The site on this target, an archaeal FMN-binding protein related to pyridoxamine 5'-phosphate oxidase, posed a problem of mixed chemistry. Aliphatic and aromatic side chains lay among histidines, charged groups and loops with backbone available for hydrogen bonding. A binder had to cover the nonpolar surface without stranding polar groups away from water.

Target sequence: MSIDAIAESTAASMSEGQMRELLEAEGVGTLGLPTGDLPYLVPISFGFDGDATLYFVFLLFGAESRKETLVTEAGRGRFLVYRAESMYDWQSVSLTGRITAVEEGEWDELRSAMENAWHPNVFSSAHPTRGVRGYSFEIDEWTGLQQRDVGGN

Starting binder, a 92-residue minibinder: DVEELAELLADLARELAREFDPDAADDGSFRQEPVPDHDDDDGLILVFAADTPDGELVTFVAAKDDDVYVIVFYRGEDYELTYDLEELRRRR

Modelled complex:
């Protein structure tokens, strides 16, 4: 292993273009919601519109849902998309954004963005109900960090 | 146990698909689909789909506490049902 290969495996900031590429390539991330104490974290499939908006769907059964309450009260959250192949090859994009319920008239935008998500059939046939709720996450802040194995290019 | 519960929910989803289209439950298109969120806060949630001549029939089934909640999406409509979990277990 050469010194050049070792040096090129250091951590670096991601450009906006690199961050968008990761968001287009990945179909699952972690939504973080404030609680006033410890954060609430939920792994979730998401779609990306290619620009500045993520979409996701909550499955909300029963009388109350903690994640629905938290989203409604906060109107904002964090979103983490993380890919890791090894300690020398990983990408981490952390987002802050505004979260808004997607109503039936805007559900087609959610369907289109969800093409990279792990559950396209859910979005093709579903629409907003009490138990199936869609949300948009409009990105306000982006932070990306990565370490890439540059020896293999 | 979770495996037995999952089988109960699958049986219910198949029975419901049969009520909407008798062939959809048994023609090989009936299948389990991945769940879009990965949170166990709302109990066990499973998603099933079947193909009919009039479109895809999608069933969300959730077991939480003593209840089983169902939403069926078909032809642009939704149908919501609730069952008692112990009653469903006794019928098996």
């Amino acid at each position: 292993m050469s010194i050049d290969a070792i040096a090129e495996s250091t951590a670096a900031s991601m450009s906006e273009g690199q961050m968008r590429e990761l968001l287009e390539a990945e179909g699952v991330g972690t939504l973080g919601l404030p609680t006033g104490d410890l954060p609430y974290l939920v792994p979730i499939s998401f779609g990306f519109d290619g620009d500045a908006t993520l979409y996701f769907v909550f499955l909300l059964f029963g009388a109350e849902s903690r994640k629905e309450t938290l989203v409604t009260e906060a109107g904002r959250g964090r979103f983490l998309v993380y890919r890791a192949e090894s300690m020398y090859d990983w990408q981490s994009v952390s987002l802050t954004g505004r979260i808004t319920a997607v109503e039936e008239g805007e559900w087609d935008e959610l369907r289109s963005a969800m093409e990279n998500a792990w559950h396209p059939n859910v979005f093709s046939s579903a629409h907003p109900t009490r138990g199936v709720r869609g949300y948009s996450f409009e990105i306000d802040e982006w932070t990306g960090l990565q370490q890439r194995d540059v020896g293999g290019n | 146990d979770v495996e037995e519960l999952a089988e109960l929910l699958a049986d219910l989803a198949r029975e419901l698909a049969r009520e909407f289209d008798p062939d959809a439950a048994d023609d090989g298109s009936f299948r389990q689909e991945p769940v879009p969120d990965h949170d166990d806060d709302d109990g066990l949630i499973l998603v099933f789909a079947a193909d009919t001549p009039d479109g895809e029939l999608v069933t969300f089934v959730a077991a939480k506490d003593d209840d089983v909640y169902v939403i069926v999406f078909y032809r642009g409509e939704d149908y919501e049902l609730t069952y008692d979990l112990e009653e469903l277990r006794r019928r098996r």

All structures and changes in binding described here were computed rather than measured. Mutations always refer to the binder, and each candidate was compared with the parent sequence, the best design up to that point.

## Candidate 1: D41Y and D42W

In a binder loop, Asp41 grazed the target's Arg66, and Asp42 formed a salt bridge with its Lys67. Due to D41Y and D42W, the predicted interaction was severely undermined. No reliable pose emerged. Exchanging carboxylates for bulky rings probably sacrificed charge complementarity beside these basic residues, though the two effects could not be separated.

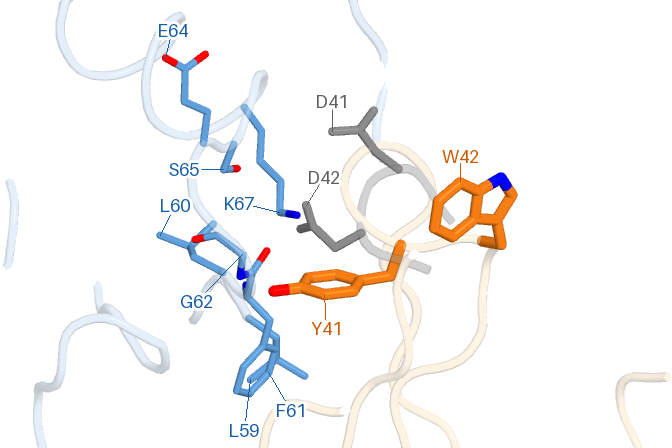
D41Y and D42W laid onto the earlier pose near the target's Phe61, Ser65 and Lys67, with old side chains gray, new ones orange and target residues blue. Only one of the repeated predictions is pictured each time, with dashes for its possible hydrogen bonds; the description keeps to bonds found in a majority of the models.

## Candidate 2: D39M, F60I and A62Y

The binder's loop residue Asp39 hydrogen-bonded to the target's Tyr40 and paired with Lys67. On binder strand 2, Phe60 lay against the target's Leu59, Val122 and Val132, and Ala62 against its Phe61. As far as predicted binding went, D39M, F60I and A62Y were highly detrimental. The complex could not be modelled with confidence. A lost charge, reduced nonpolar coverage or crowding at Phe61 could each have contributed.

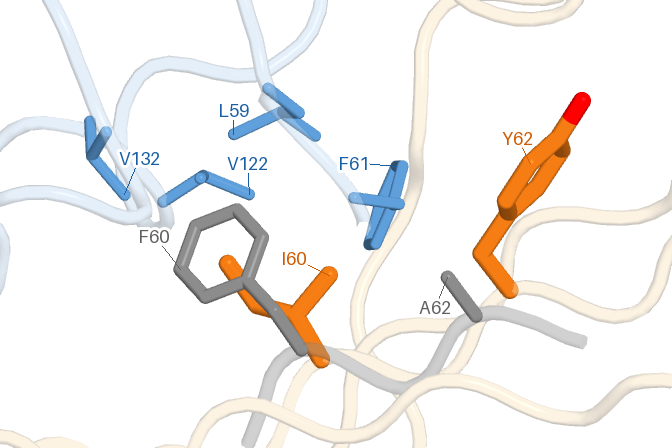
F60I and A62Y with the target's Leu59, Phe61, Val122 and Val132.

## Candidate 3: V35I

Consider V35I, at a binder loop residue that only brushed the target's Leu59 and His119. Predicted affinity was neither appreciably raised nor lowered, and the parent sequence stayed. Isoleucine did settle against Leu59, but one extra methylene at this peripheral position apparently mattered little.

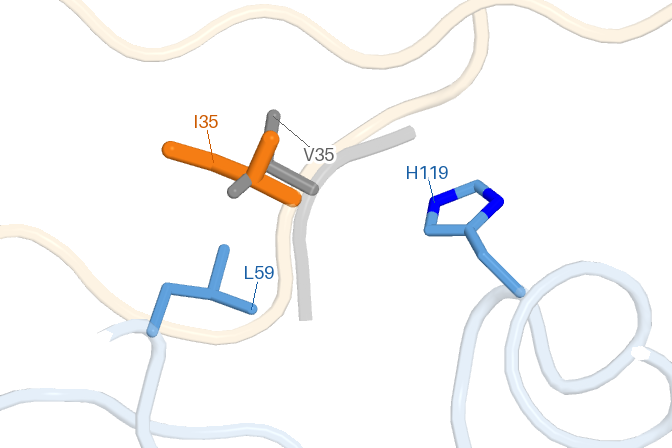
V35I with the target's Leu59 and His119.

## Candidate 4: P36Y and E77Q

The binder's loop residue Pro36 rested on the target's Leu59, His119 and Phe123, while Glu77 on strand 4 scarcely reached His127. In the model, P36Y and E77Q seemed to leave complex formation unaffected, and neither was kept.

Tyrosine spread across the target's Val28, Pro43, Ile44, Trp118 and His119, hydrogen-bonding to the last through its backbone. Gln77 remained marginal, and the binder's Val58 left the target's Ser125. New contacts may simply have offset those surrendered.

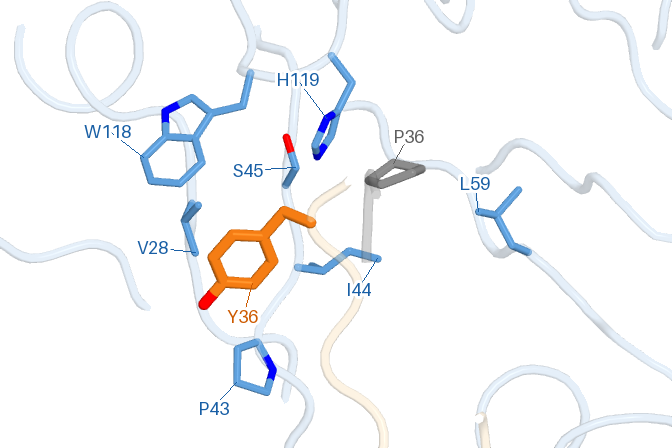
P36Y among the target's Val28, Pro43, Ile44, Trp118 and His119.

## Candidate 5: D78N

Asp78, on binder strand 4, lay against the target's His127 and Thr129. Due to D78N, the predicted interaction was reinforced, and this candidate became the parent sequence.

Asparagine hydrogen-bonded to the backbone of His127. Its amide is about the size of a carboxylate but can donate hydrogen bonds and costs less to desolvate, which probably suited this loop. Contacts also shifted elsewhere, with the binder gaining some at the target's Arg66, Phe61 and Val132 and losing others at Leu59 and Ser125.

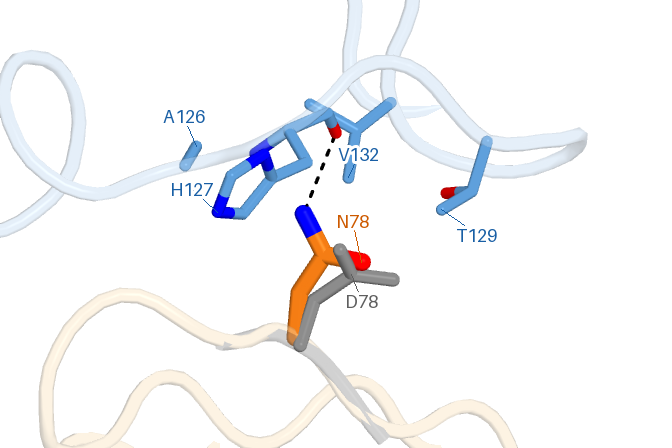
D78N, with the old binder laid onto the new pose, beside the target's Ala126, His127 and Thr129.

## Candidate 6: P36I, I45V and F60Y

In this parent sequence, Pro36 touched the target's His119, Ile45 on strand 1 touched Phe61, and Phe60 covered Leu59 and Phe61. As far as predicted binding went, P36I, I45V and F60Y were beneficial, and all were carried forward.

The binder's Val45 and Tyr60 kept their predecessors' partners, while Ile36 reached the target's Val28, Ile44 and Trp118. A branched hydrocarbon plausibly suited that nonpolar patch, although no single mutation could be credited.

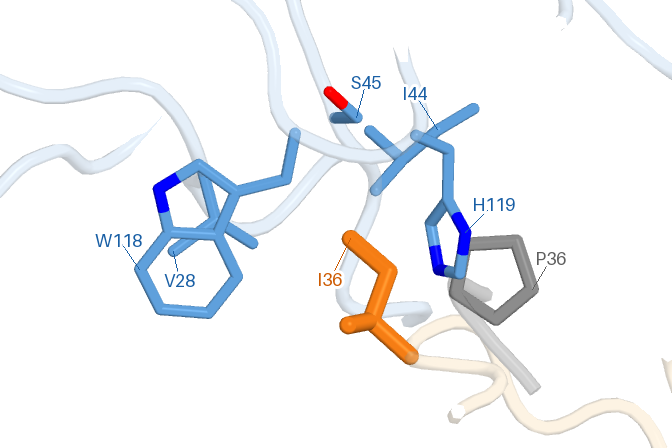
P36I with the target's Val28, Ile44, Trp118 and His119.

## Candidate 7: Y60L and Y69E

Consider Y60L and Y69E. The binder's Tyr60 covered the target's Leu59 and Phe61, and Tyr69 on strand 3 lay against Phe61 and Gly62. Predicted affinity was sharply lowered.

Leucine kept the same partners, and glutamate touched Phe61 while hydrogen-bonding to the Gly62 backbone. However, the binder's Val45 and Lys64 lost contacts with Phe61, as did Ile71 with Leu59. Removing both rings probably loosened the enclosure around these target residues and put a charge against nonpolar surface.

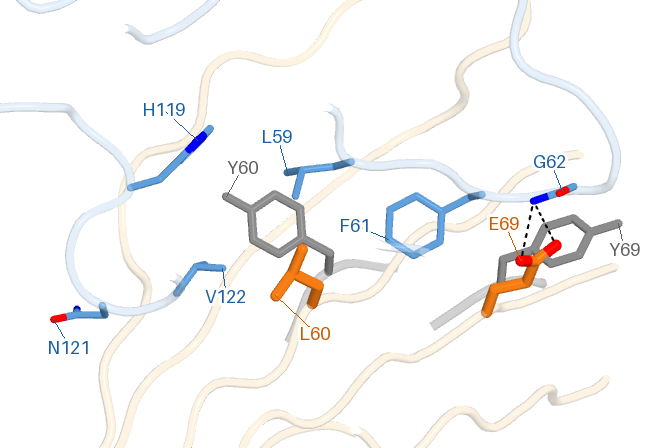
Y60L and Y69E with the target's Leu59, Phe61 and Gly62.

## Candidate 8: N78L

The binder's Asn78 now sat against the target's Thr129 and Val132. Relative to the parent sequence, N78L seemed to disfavor complex formation in the model. Leucine kept both partners and added His127, but the binder's Glu77 lost its hydrogen bond to that histidine. A side chain unable to hydrogen-bond apparently suited this loop less well, despite wider contact.

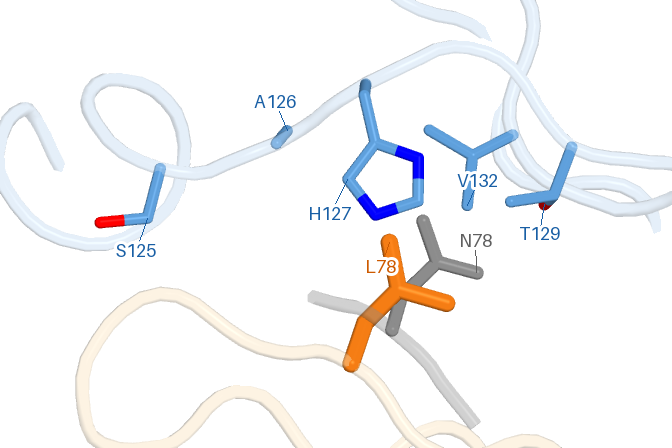
N78L with the target's His127, Thr129 and Val132.

## Candidate 9: I36L, F73Y and N78D

The binder's Ile36 contacted the target's Val28, Ile44 and Trp118, Phe73 on strand 3 met Val132, and Asn78 met Thr129 and Val132. Due to I36L, F73Y and N78D, the predicted interaction was undermined.

The pose shifted. Leu36 traded the target's Trp118 for Pro43, Tyr73 moved to Thr129, and Asp78 hydrogen-bonded to Thr129 and the backbone of Arg130 and Gly131. Binder bonds to His127 and the Phe61 backbone disappeared. The result agreed with the earlier preference for asparagine over aspartate, without isolating it.

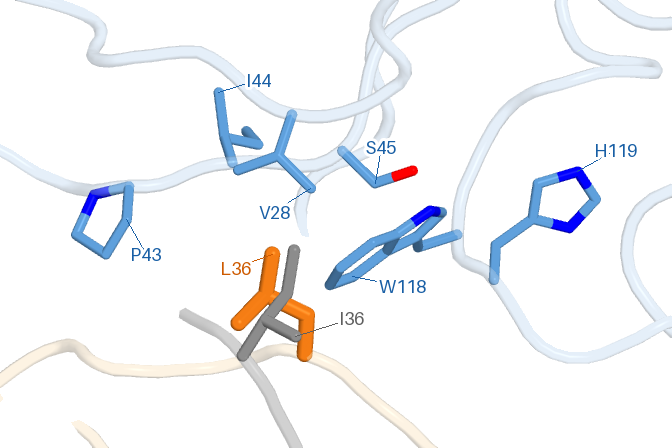
I36L with the target's Val28, Pro43, Ile44 and Trp118.

## Candidate 10: V45F and K64R

The binder's Val45 touched the target's Phe61, and Lys64 on strand 2 hydrogen-bonded to the backbone of Phe61 and Glu64. As far as predicted binding went, V45F and K64R were detrimental. The larger ring found no new partner, and arginine kept only the bond to Phe61. Either added bulk or altered donor geometry may have been responsible.

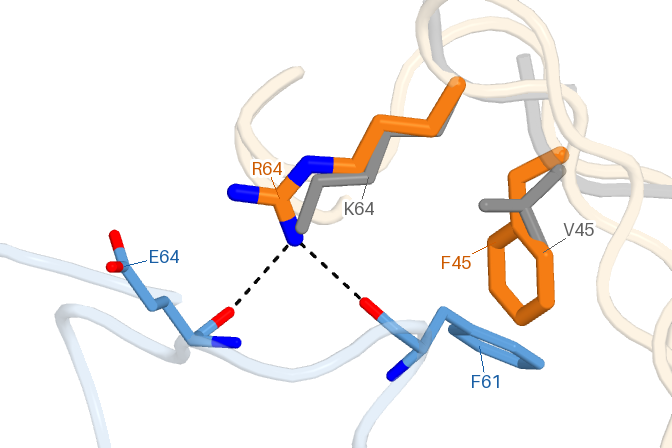
V45F and K64R with the target's Phe61 and Glu64.

## Candidate 11: H38V and V47R

Consider H38V and V47R. The binder's loop residue His38 skimmed the target's Val42 and Pro43, and Val47 on strand 1 had no consistent partner. Predicted affinity was raised, and both mutations entered the parent sequence.

Val38 stayed peripheral, whereas Arg47 lay against the target's His119 and hydrogen-bonded to it. Arginine's reach offered a plausible explanation, though the binder also gained contacts with the target's Ser45, Asn121 and Val122, and neither mutation was tested alone.

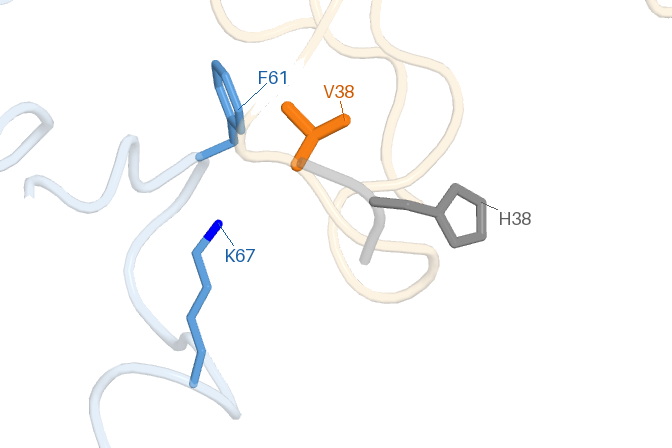
H38V with the target's Phe61 and Lys67.

## Candidate 12: D41I

The binder's Asp41 hydrogen-bonded to the backbone of the target's Arg66. Relative to the parent sequence, D41I seemed to disfavor modelled complex formation. Isoleucine turned to the target's Phe61, while the binder's Asp42 lost both that ring and its salt bridge to Lys67. Although binder Asp40 took over the pairing, the new nonpolar contact apparently did not repay the disturbed polar network.

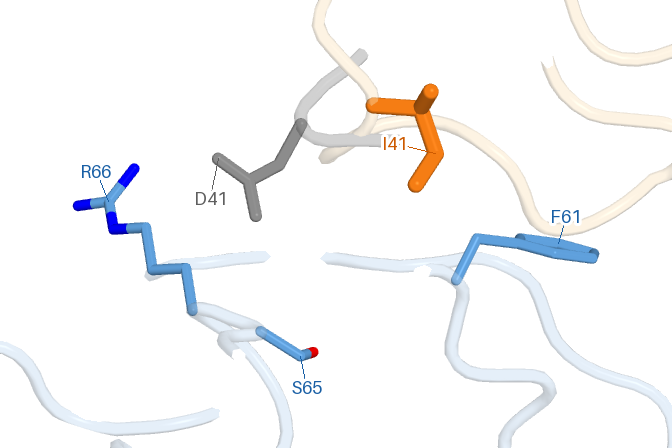
D41I with the target's Phe61, Ser65 and Arg66.

## Candidate 13: A62L

The methyl group of the binder's Ala62 touched the target's Phe61. Due to A62L, the predicted interaction was badly undermined. Leucine still met the ring, but the binder's Asp42 and Val45 lost it, and Arg47 lost its bond to the target's His119. The larger side chain probably pushed Phe61 away from its other partners, consistent with the poor showing of the candidate carrying tyrosine here.

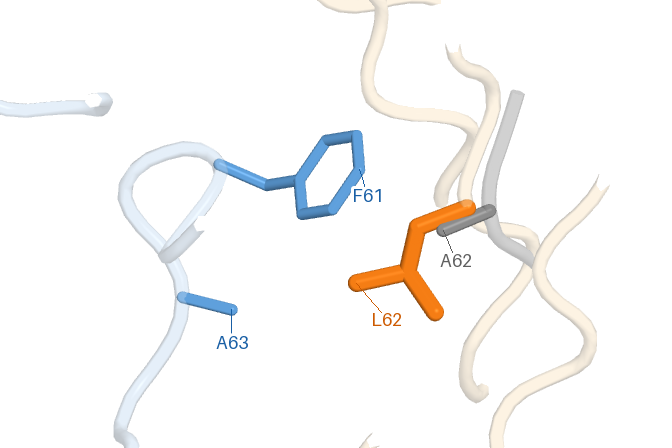
A62L with the target's Phe61 and Ala63.

## Candidate 14: D37G and E56M

The binder's loop residue Asp37 touched the target's Ile44 and hydrogen-bonded to Ser45, while Glu56 on strand 2 bonded to Asn121. As far as predicted binding went, D37G and E56M were beneficial, giving a new parent sequence.

Gly37 formed a backbone-to-backbone hydrogen bond with the target's Pro43, and neighboring Ile36 gained Val28 and Pro43 while leaving His119. Met56 hardly reached Asn121. Glycine may have let the loop approach more closely, though removing either charge could also have helped.

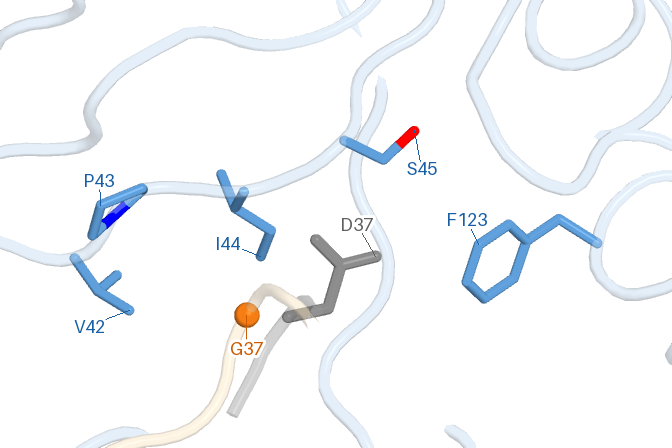
D37G with the target's Pro43, Ile44 and Ser45.

## Candidate 15: D41E, D42Y and N78H

Consider D41E, D42Y and N78H. The binder's Asp41 bonded to the target's Arg66 backbone, and Asp42 touched Phe61 and paired with Lys67. Asn78 lay against the target's Ala126 and Thr129 and bonded to the His127 backbone. Predicted affinity was greatly lowered.

Glu41 kept its bond and added the target's Ser65. Tyr42 bonded to the Phe61 backbone, which the binder's Lys64 released, and Asp39 took over the salt bridge. His78 bonded to Thr129 instead of His127. These longer side chains may have fitted the polar network poorly, but the contacts did not explain so large a loss.

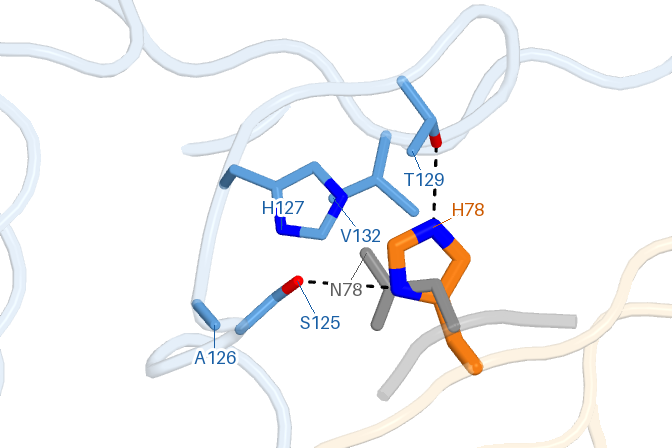
N78H with the target's Ala126, His127, Thr129 and Val132.

## Candidate 16: D23S, L46Y and R47L

The binder's Asp23 in helix 2 and Leu46 on strand 1 had no regular target contact, while Arg47 hydrogen-bonded to the target's His119. In the model, D23S, L46Y and R47L seemed to disfavor complex formation. Ser23 and Tyr46 likewise made no lasting contact, and Leu47 only grazed His119. The missing hydrogen bond was the likeliest cause, although indirect effects of the other mutations remained possible.

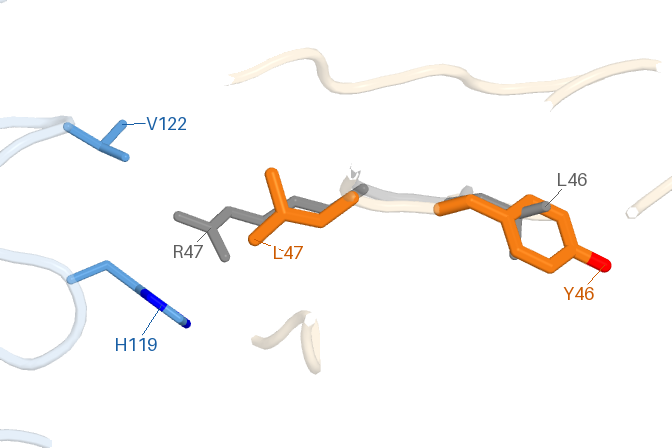
R47L and L46Y with the target's His119 and Val122.

## What the target asked of a binder

Candidate 14 was the best overall, with a confidently modelled interface and far better predicted binding than the start. It carried P36I, D37G, H38V, I45V, V47R, E56M, F60Y and D78N.

Final sequence: DVEELAELLADLARELAREFDPDAADDGSFRQEPVIGVDDDDGLVLRFAADTPDGMLVTYVAAKDDDVYVIVFYRGENYELTYDLEELRRRR

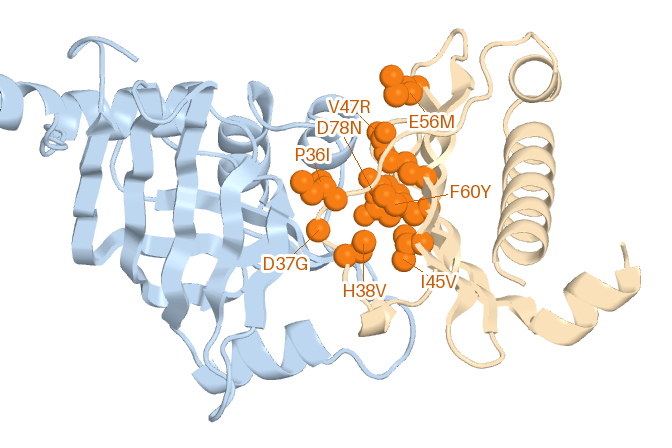
The final complex, with the target pale blue, the binder pale orange and side chains differing from the start as orange spheres.

The predictions favored a close enclosure of the target's Leu59 and Phe61, built from binder aromatics at 60 and 69, compact Val45 and Ala62, and Ile71. The binder's Phe73 extended this surface toward the target's Val122 and Val132. Isoleucine at 36, followed by glycine, suited the target's Val28, Pro43, Ile44 and Trp118.

Around these patches, the predictions favored binder aspartates at 39, 41 and 42 facing the target's Tyr40, Arg66 and Lys67. They also favored Lys64 for the backbone of the target's Phe61 and Glu64, Arg47 for His119, and a small neutral amide at 78 for the His127 loop.

Single mutations gave the clearest warnings, against bulk at binder position 62, hydrocarbon side chains at 41 and 78, and aspartate at 78. Combined mutations also argued against removing the rings at 60 and 69 or placing one at 42 or 45. Added contact alone did not ensure better predicted binding, especially when it displaced neighboring interactions.